# Engineering a nanobody against toxin RelE4

The target is the bacterial toxin RelE4.

Target sequence: MLIGAFMQNRPVRWLALALEDLHEIAAYLAEKDSDAGKQIAQCVWNAGQSLASMPSRGRAGRVAGTRELVLVDFPYFIAYRVVKSEVQILRVLHTARRYPQ

Starting nanobody, numbered sequentially along the chain: QVQLVESGGGLVQAGGSLRLSCAASGRTSSIKSMGWYRQAPGKQRELVAAIGRDGDTVYGDFVKGRFTISRGNAKNTVYLQMNSLSVEDTAVYYCAASLFSFLPFILGNEGAYKYWGQGTQVTVSS

Backbone model:
């Protein structure tokens, strides 16, 4: 059995609200340019997936028990938590948006 | 508020073909994307194919060009044409419907689907 937690790639699970957030980002940007909206949504998706092998990549989150991955090229952050069996993507939010409220 | 009913499953010899159908009824105007998932015994449910209202498609890697998803003229029905079937394709095939517009990485995630059919068995014999 592999015990090495650093080698244990945890599956990334996008919770329903996070999928909805990502879809809304794509839809909002598509009002201007549908290809750009899809591209940005893809980049956000890829950043979230990277947490499978790099779960500590984000900073400690505003909500206890969560982490936040701030995206360099876009005004969004990914709120997530790491549990024993998986990384859970909780939200994708604009950096200017109030959170958790 | 939406019901999905699959049909077209059954027994087929390896190398053969089947066509699955899924009819949606109820409040179908909110459905933006539809897809097919499958689950073999002891395995996780996996994406077979998904299609958006505009005809964009995505397929699971194992499909390798053998299957084709399409929508009916009224957009309430989806089909899965399955060719060159092998025993590894034996599974229960589920129709699923999503309120999300087509984005392939989202529709490859089963959490994107609000409505699911009861499934239809496909059995491929050697």
């Amino acid at each position: 059995m592999l015990i090495g937690a650093f080698m244990q790639n945890r599956p990334v699970r996008w919770l329903a609200l996070a999928l909805e957030d990502l879809h809304e980002i794509a839809a909002y940007l598509a009002e201007k340019d549908s290809d750009a909206g899809k591209q940005i949504a893809q980049c956000v998706w890829n950043a979230g997936q990277s947490l499978a092998s790099m779960p500590s990549r984000g900073r400690a989150g505003r909500v206890a028990g969560t982490r936040e991955l701030v995206l360099v090229d876009f005004p969004y952050f990914i709120a997530y938590r790491v549990v024993k069996s998986e990384v859970q993507i909780l939200r994708v939010l604009h950096t200017a948006r109030r959170y958790p409220q | 508020q939406v019901q999905l009913v699959e049909s077209g499953g059954g027994l087929v010899q390896a190398g053969g073909s089947l066509r699955l159908s899924c009819a949606a009824s109820g409040r179908t105007s909110s459905i933006k994307s539809m897809g097919w998932y499958r689950q073999a015994p002891g395995k996780q449910r996996e994406l077979v194919a998904a299609i958006g209202r505009d005809g964009d498609t995505v397929y699971g890697d194992f499909v390798k060009g053998r299957f084709t998803i399409s929508r009916g003229n009224a957009k309430n029905t989806v089909y899965l044409q399955m060719n060159s079937l092998s025993v590894e394709d034996t599974a229960v095939y589920y129709c699923a419907a999503s309120l999300f517009s087509f984005l392939p990485f989202i529709l490859g995630n089963e959490g994107a689907y609000k409505y699911w059919g009861q499934g239809t068995q496909v059995t491929v014999s050697s």

All structures and binding outcomes described here are computed predictions, not measurements.

## CDR3 and the target's helical face

The first candidate carries the binder substitutions S33->A, F100->Y and F105->I, and it ranks lower than the starting design. Originally, binder F100 rests against target L19, E20 and H23, binder F105 lies against target L22, A41, Q42 and W45, and S33 in CDR1 makes no lasting contact. The variant has no reliable modelled pose, so disruption of these CDR3 contacts is only a plausible cause.

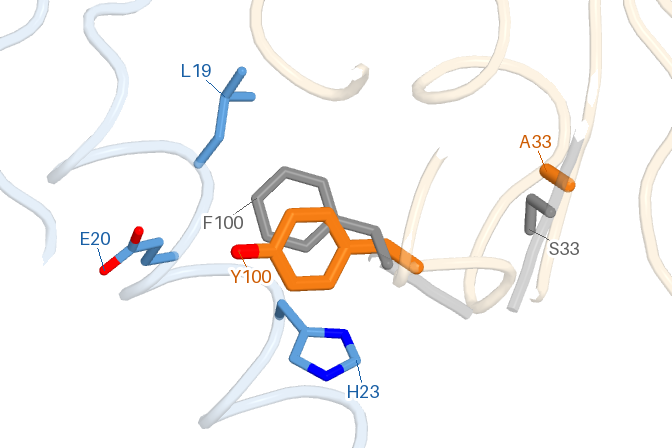
F100->Y and S33->A are shown with target L19, E20 and H23, with old side chains in gray, new ones in orange and target residues in blue. In every panel, a dashed line is a polar contact in that particular model; the text goes by what most predictions agree on, which may be fewer bonds.

On its own, F100->S ranks far lower than the start. No dependable complex is predicted, probably because small, polar serine cannot cover target L19, E20 and H23 as the phenyl ring does.

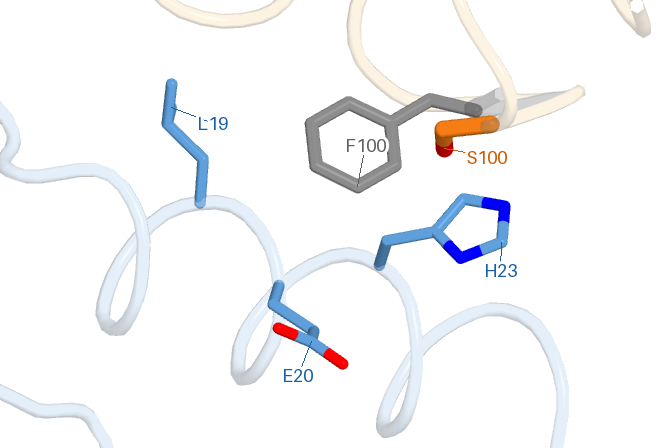
F100->S is laid onto the earlier design's pose beside target L19, E20 and H23.

With G111->W, the nanobody is inferior by the score. Binder G111 only grazes target L19, and the variant cannot be placed with confidence. An indole may be too bulky for this edge of the site.

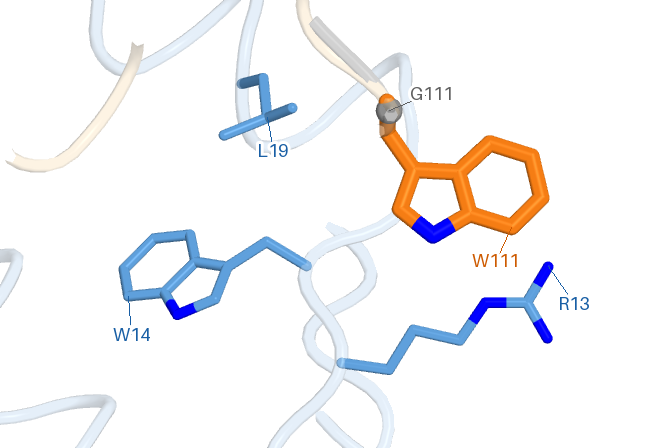
G111->W is shown with target R13, W14 and L19.

Combining S101->Y, F105->W and N109->L gives a far lower rank. In the start, the backbone of binder S101 hydrogen-bonds to target H23, and binder N109 leans on target L19. The new pose is uncertain; larger side chains at 101 and 105 could crowd the helices, but no single substitution can be blamed.

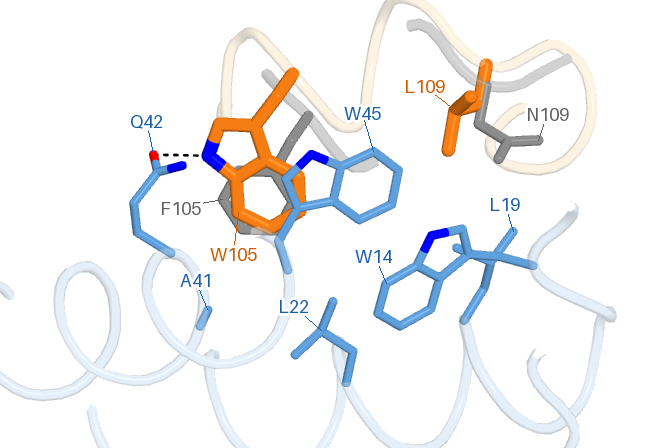
F105->W and N109->L appear with target W14, L19, L22, A41, Q42 and W45.

The candidate with F100->I, L103->Y and I106->H is far inferior by the score. Besides the ring at 100, it replaces binder L103, which touches target K38, and binder I106, which meets target L22 and H23. Polar histidine may suit that patch poorly, though there is no trustworthy pose to inspect.

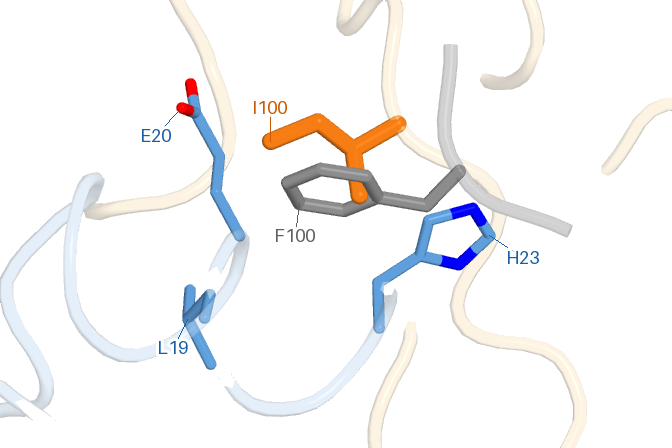
F100->I is shown beside target L19, E20 and H23.

Together, F100->Y, F105->I and G108->N rank far lower, again without a settled pose. Binder G108 has no regular target contact. The other two substitutions also appear in the first candidate, which casts suspicion on the pair, perhaps through loss of the ring beside target W45.

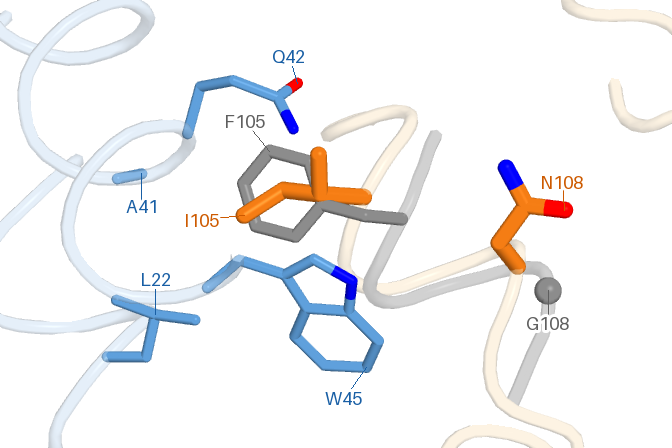
F105->I and G108->N appear with target L22, A41, Q42 and W45.

A far lower rank follows from D56->G, F100->I and S101->A. Binder D56 in CDR2 has no steady contact to lose. Isoleucine branches close to the backbone and may fit target L19, E20 and H23 poorly, but the pose is too uncertain to confirm this.

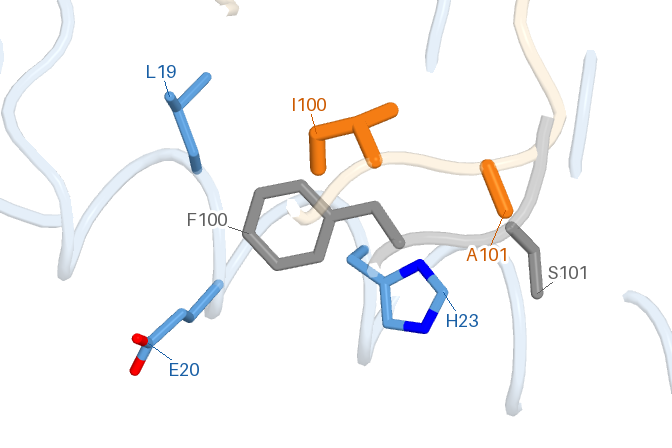
F100->I and S101->A are drawn with target L19, E20 and H23.

The combination F100->L, S101->G and N109->Q ranks higher and becomes the best design so far. Binder L100 retains the packing on target L19, E20 and H23, and binder G101 keeps the backbone hydrogen bond to H23. Binder Q109, a methylene longer than asparagine, reaches target W45 as well as L19. That reach may help, although this candidate does not isolate it.

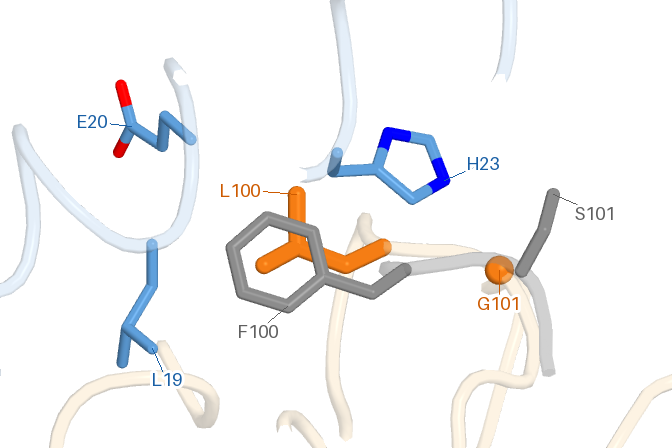
F100->L and S101->G are drawn with target L19, E20 and H23.

## Around target W14, L19 and H23

Adding A112->I to this new design makes it inferior by the score. Binder I112 presses on target L19, which alanine only brushes, while binder L103 gains target A26 and binder I106 gains target W45. However, I106 leaves target L22 and H23, and binder G101 loses its hydrogen bond. The extra bulk seems to shift the loop.

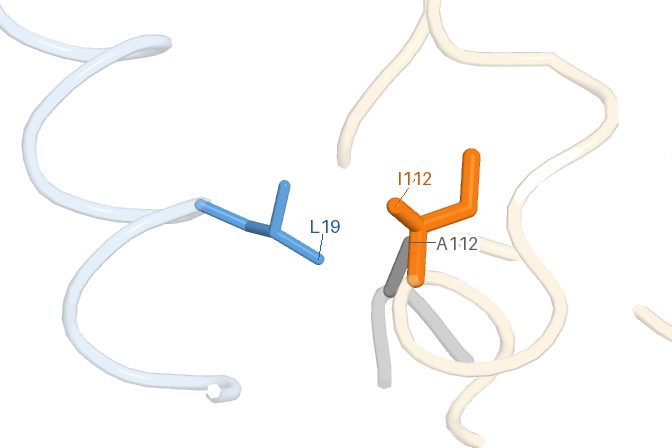
A112->I is shown beside target L19.

The reversion G101->S ranks lower than the best design so far. The backbone bond to target H23 survives and binder L103 picks up target K38, but binder I106 loses target H23 and binder Q109 loses target L19. Glycine is therefore preferred in this background, possibly because its flexibility lets neighboring side chains settle.

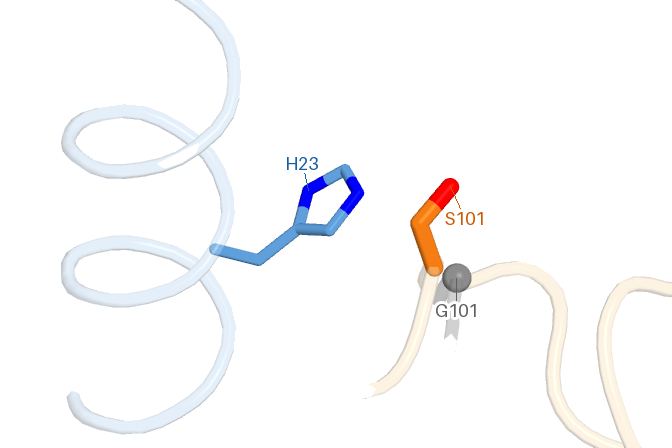
G101->S is shown beside target H23.

A candidate bearing L100->Y, Q109->N and G111->D is inferior by the score. Binder Y100 keeps the packing and adds a hydrogen bond to the backbone of target E20. Binder N109 bonds to the backbone of target W14 but gives up W45, and binder D111 forms a salt bridge with target R13. These polar contacts may not repay the lost packing and the cost of shedding water.

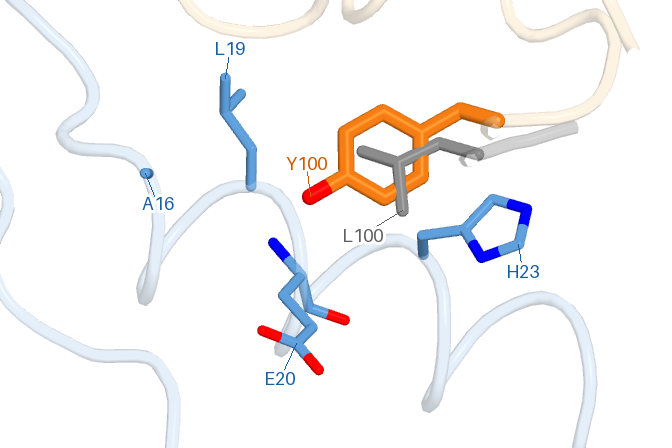
L100->Y appears with target A16, L19, E20 and H23.

Q109->F alone ranks far lower. Glutamine lies against target L19 and W45, whereas the phenylalanine variant finds no convincing pose. A rigid ring may not fit where a slender, flexible side chain does.

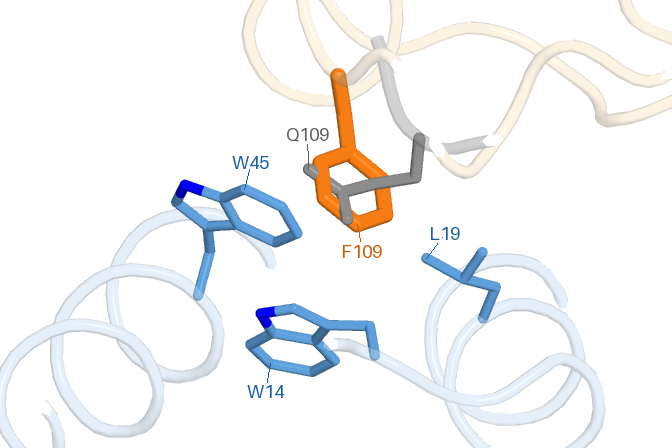
Q109->F is drawn with target W14, L19 and W45.

The single substitution G111->N is superior by the score and is carried forward. Where glycine skims target A16 and L19, asparagine packs against A16 and hydrogen-bonds to the backbone of target W14, a natural partner for an amide. Binder F102 gains target A26 and K38, and binder L103 also reaches A26. These gains apparently outweigh the loss of binder G101's hydrogen bond and of binder I106's contacts with target L22 and H23.

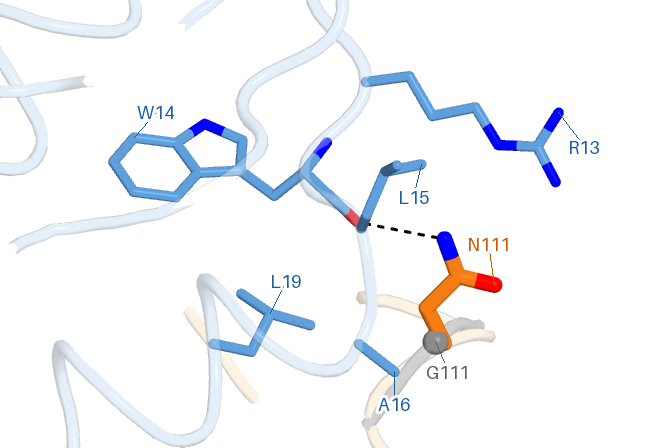
G111->N appears with target R13, W14, L15, A16 and L19.

## CDR2 and the CDR3 contact surface

D56->S leaves the rank essentially unchanged and is not kept. Neither side chain at this CDR2 position steadily touches the target. Binder F102 loses target K38 and binder N111 loses target A16, with little apparent consequence.

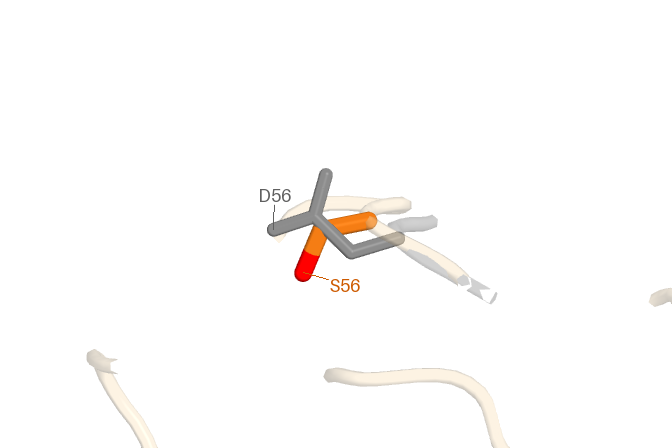
D56->S is shown with no target residue near enough to draw.

With T57->K, F105->V and Q109->H, the candidate is far inferior by the score. Binder T57 has no persistent contact, but binder F105 and Q109 both touch target W45. No reliable pose emerges, and valine is plausibly too short to span target L22, A41, Q42 and W45.

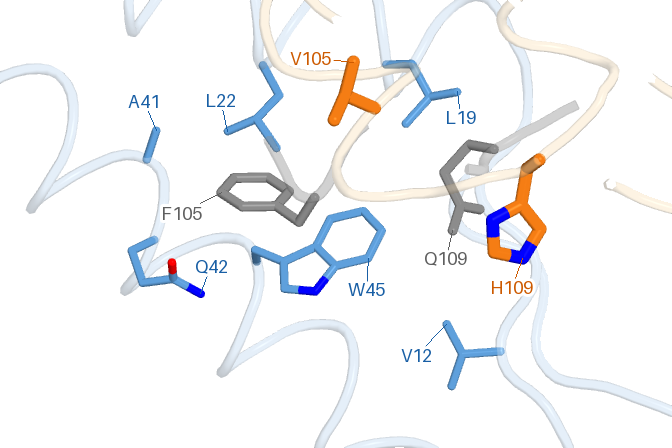
F105->V and Q109->H are laid onto the earlier design's pose with target V12, L19, L22, A41, Q42 and W45.

R53->T ranks about level with the best design so far, which stays in place. Neither residue at this CDR2 position holds a target contact, and binder N111 again loses target A16 at no clear cost.

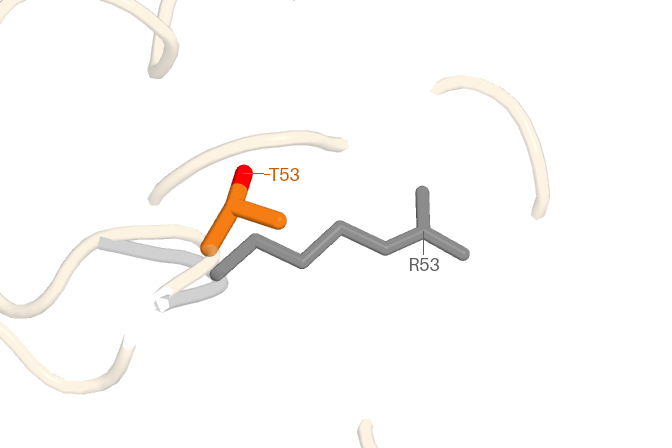
R53->T is shown with no target residue within drawing distance.

The candidate with G108->S ranks higher and becomes the best design so far. Neither glycine nor serine makes lasting contact with the target. Yet binder G101 regains its bond to target H23 and binder I106 returns to target L22 and H23, while binder F102 leaves target A26 and K38 and binder L103 leaves A26. Serine may act indirectly by restricting the loop's shape.

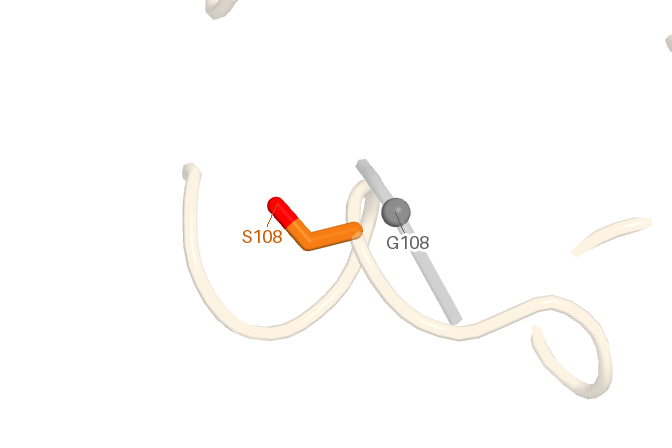
G108->S is shown with no target residue close enough to include.

Introducing L100->S, F105->W and A112->Y gives a far lower rank. This shrinks the side chain covering target L19, E20 and H23, enlarges the one against target L22 and W45, and puts a ring where alanine grazes L19. Each could disturb the fit, but the pose is unresolved and their effects cannot be separated.

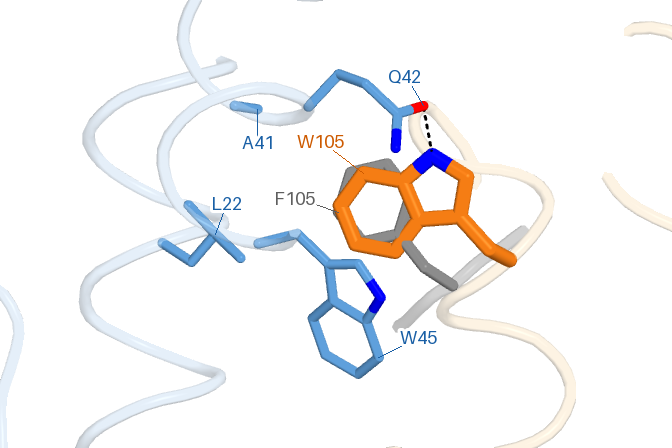
F105->W is drawn with target L22, A41, Q42 and W45.

## The interface as a whole

The overall best design carries F100->L, S101->G, G108->S, N109->Q and G111->N. It ranks far higher than the start, and its interface is predicted with confidence.

Final sequence: QVQLVESGGGLVQAGGSLRLSCAASGRTSSIKSMGWYRQAPGKQRELVAAIGRDGDTVYGDFVKGRFTISRGNAKNTVYLQMNSLSVEDTAVYYCAASLLGFLPFILSQENAYKYWGQGTQVTVSS

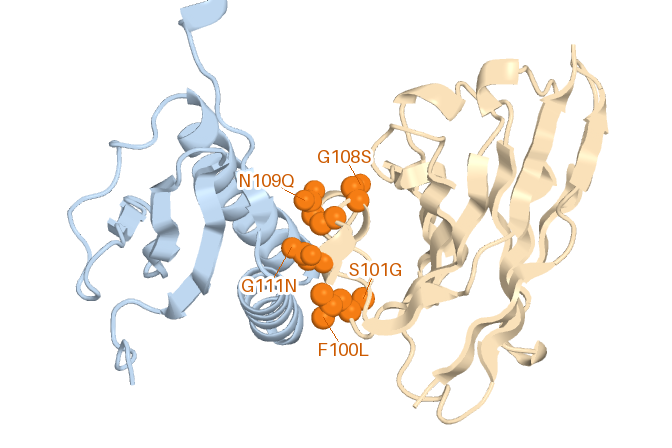
The whole final complex shows the target in pale blue and the binder in pale orange, with side chains that differ from the start as orange spheres.

The predictions favor a binder whose CDR3 lays hydrophobic side chains across the RelE4 helices. Leucine at binder position 100 covers target L19, E20 and H23, phenylalanine at 105 spans target L22, A41, Q42 and W45, and isoleucine at 106 meets target L22 and H23. Every candidate replacing binder F105 or I106 ranks lower, though always with other substitutions present.

Around this core, the predictions favor glycine at binder position 101, whose backbone bonds to target H23, glutamine at 109 against target L19 and W45, and asparagine at 111 bonded to the backbone of target W14. Serine at binder position 108 helps without a steady contact of its own. They disfavor serine at 100 and added bulk in the form of phenylalanine at 109, tryptophan at 111 or isoleucine at 112, and they show no gain from the CDR2 substitutions tried.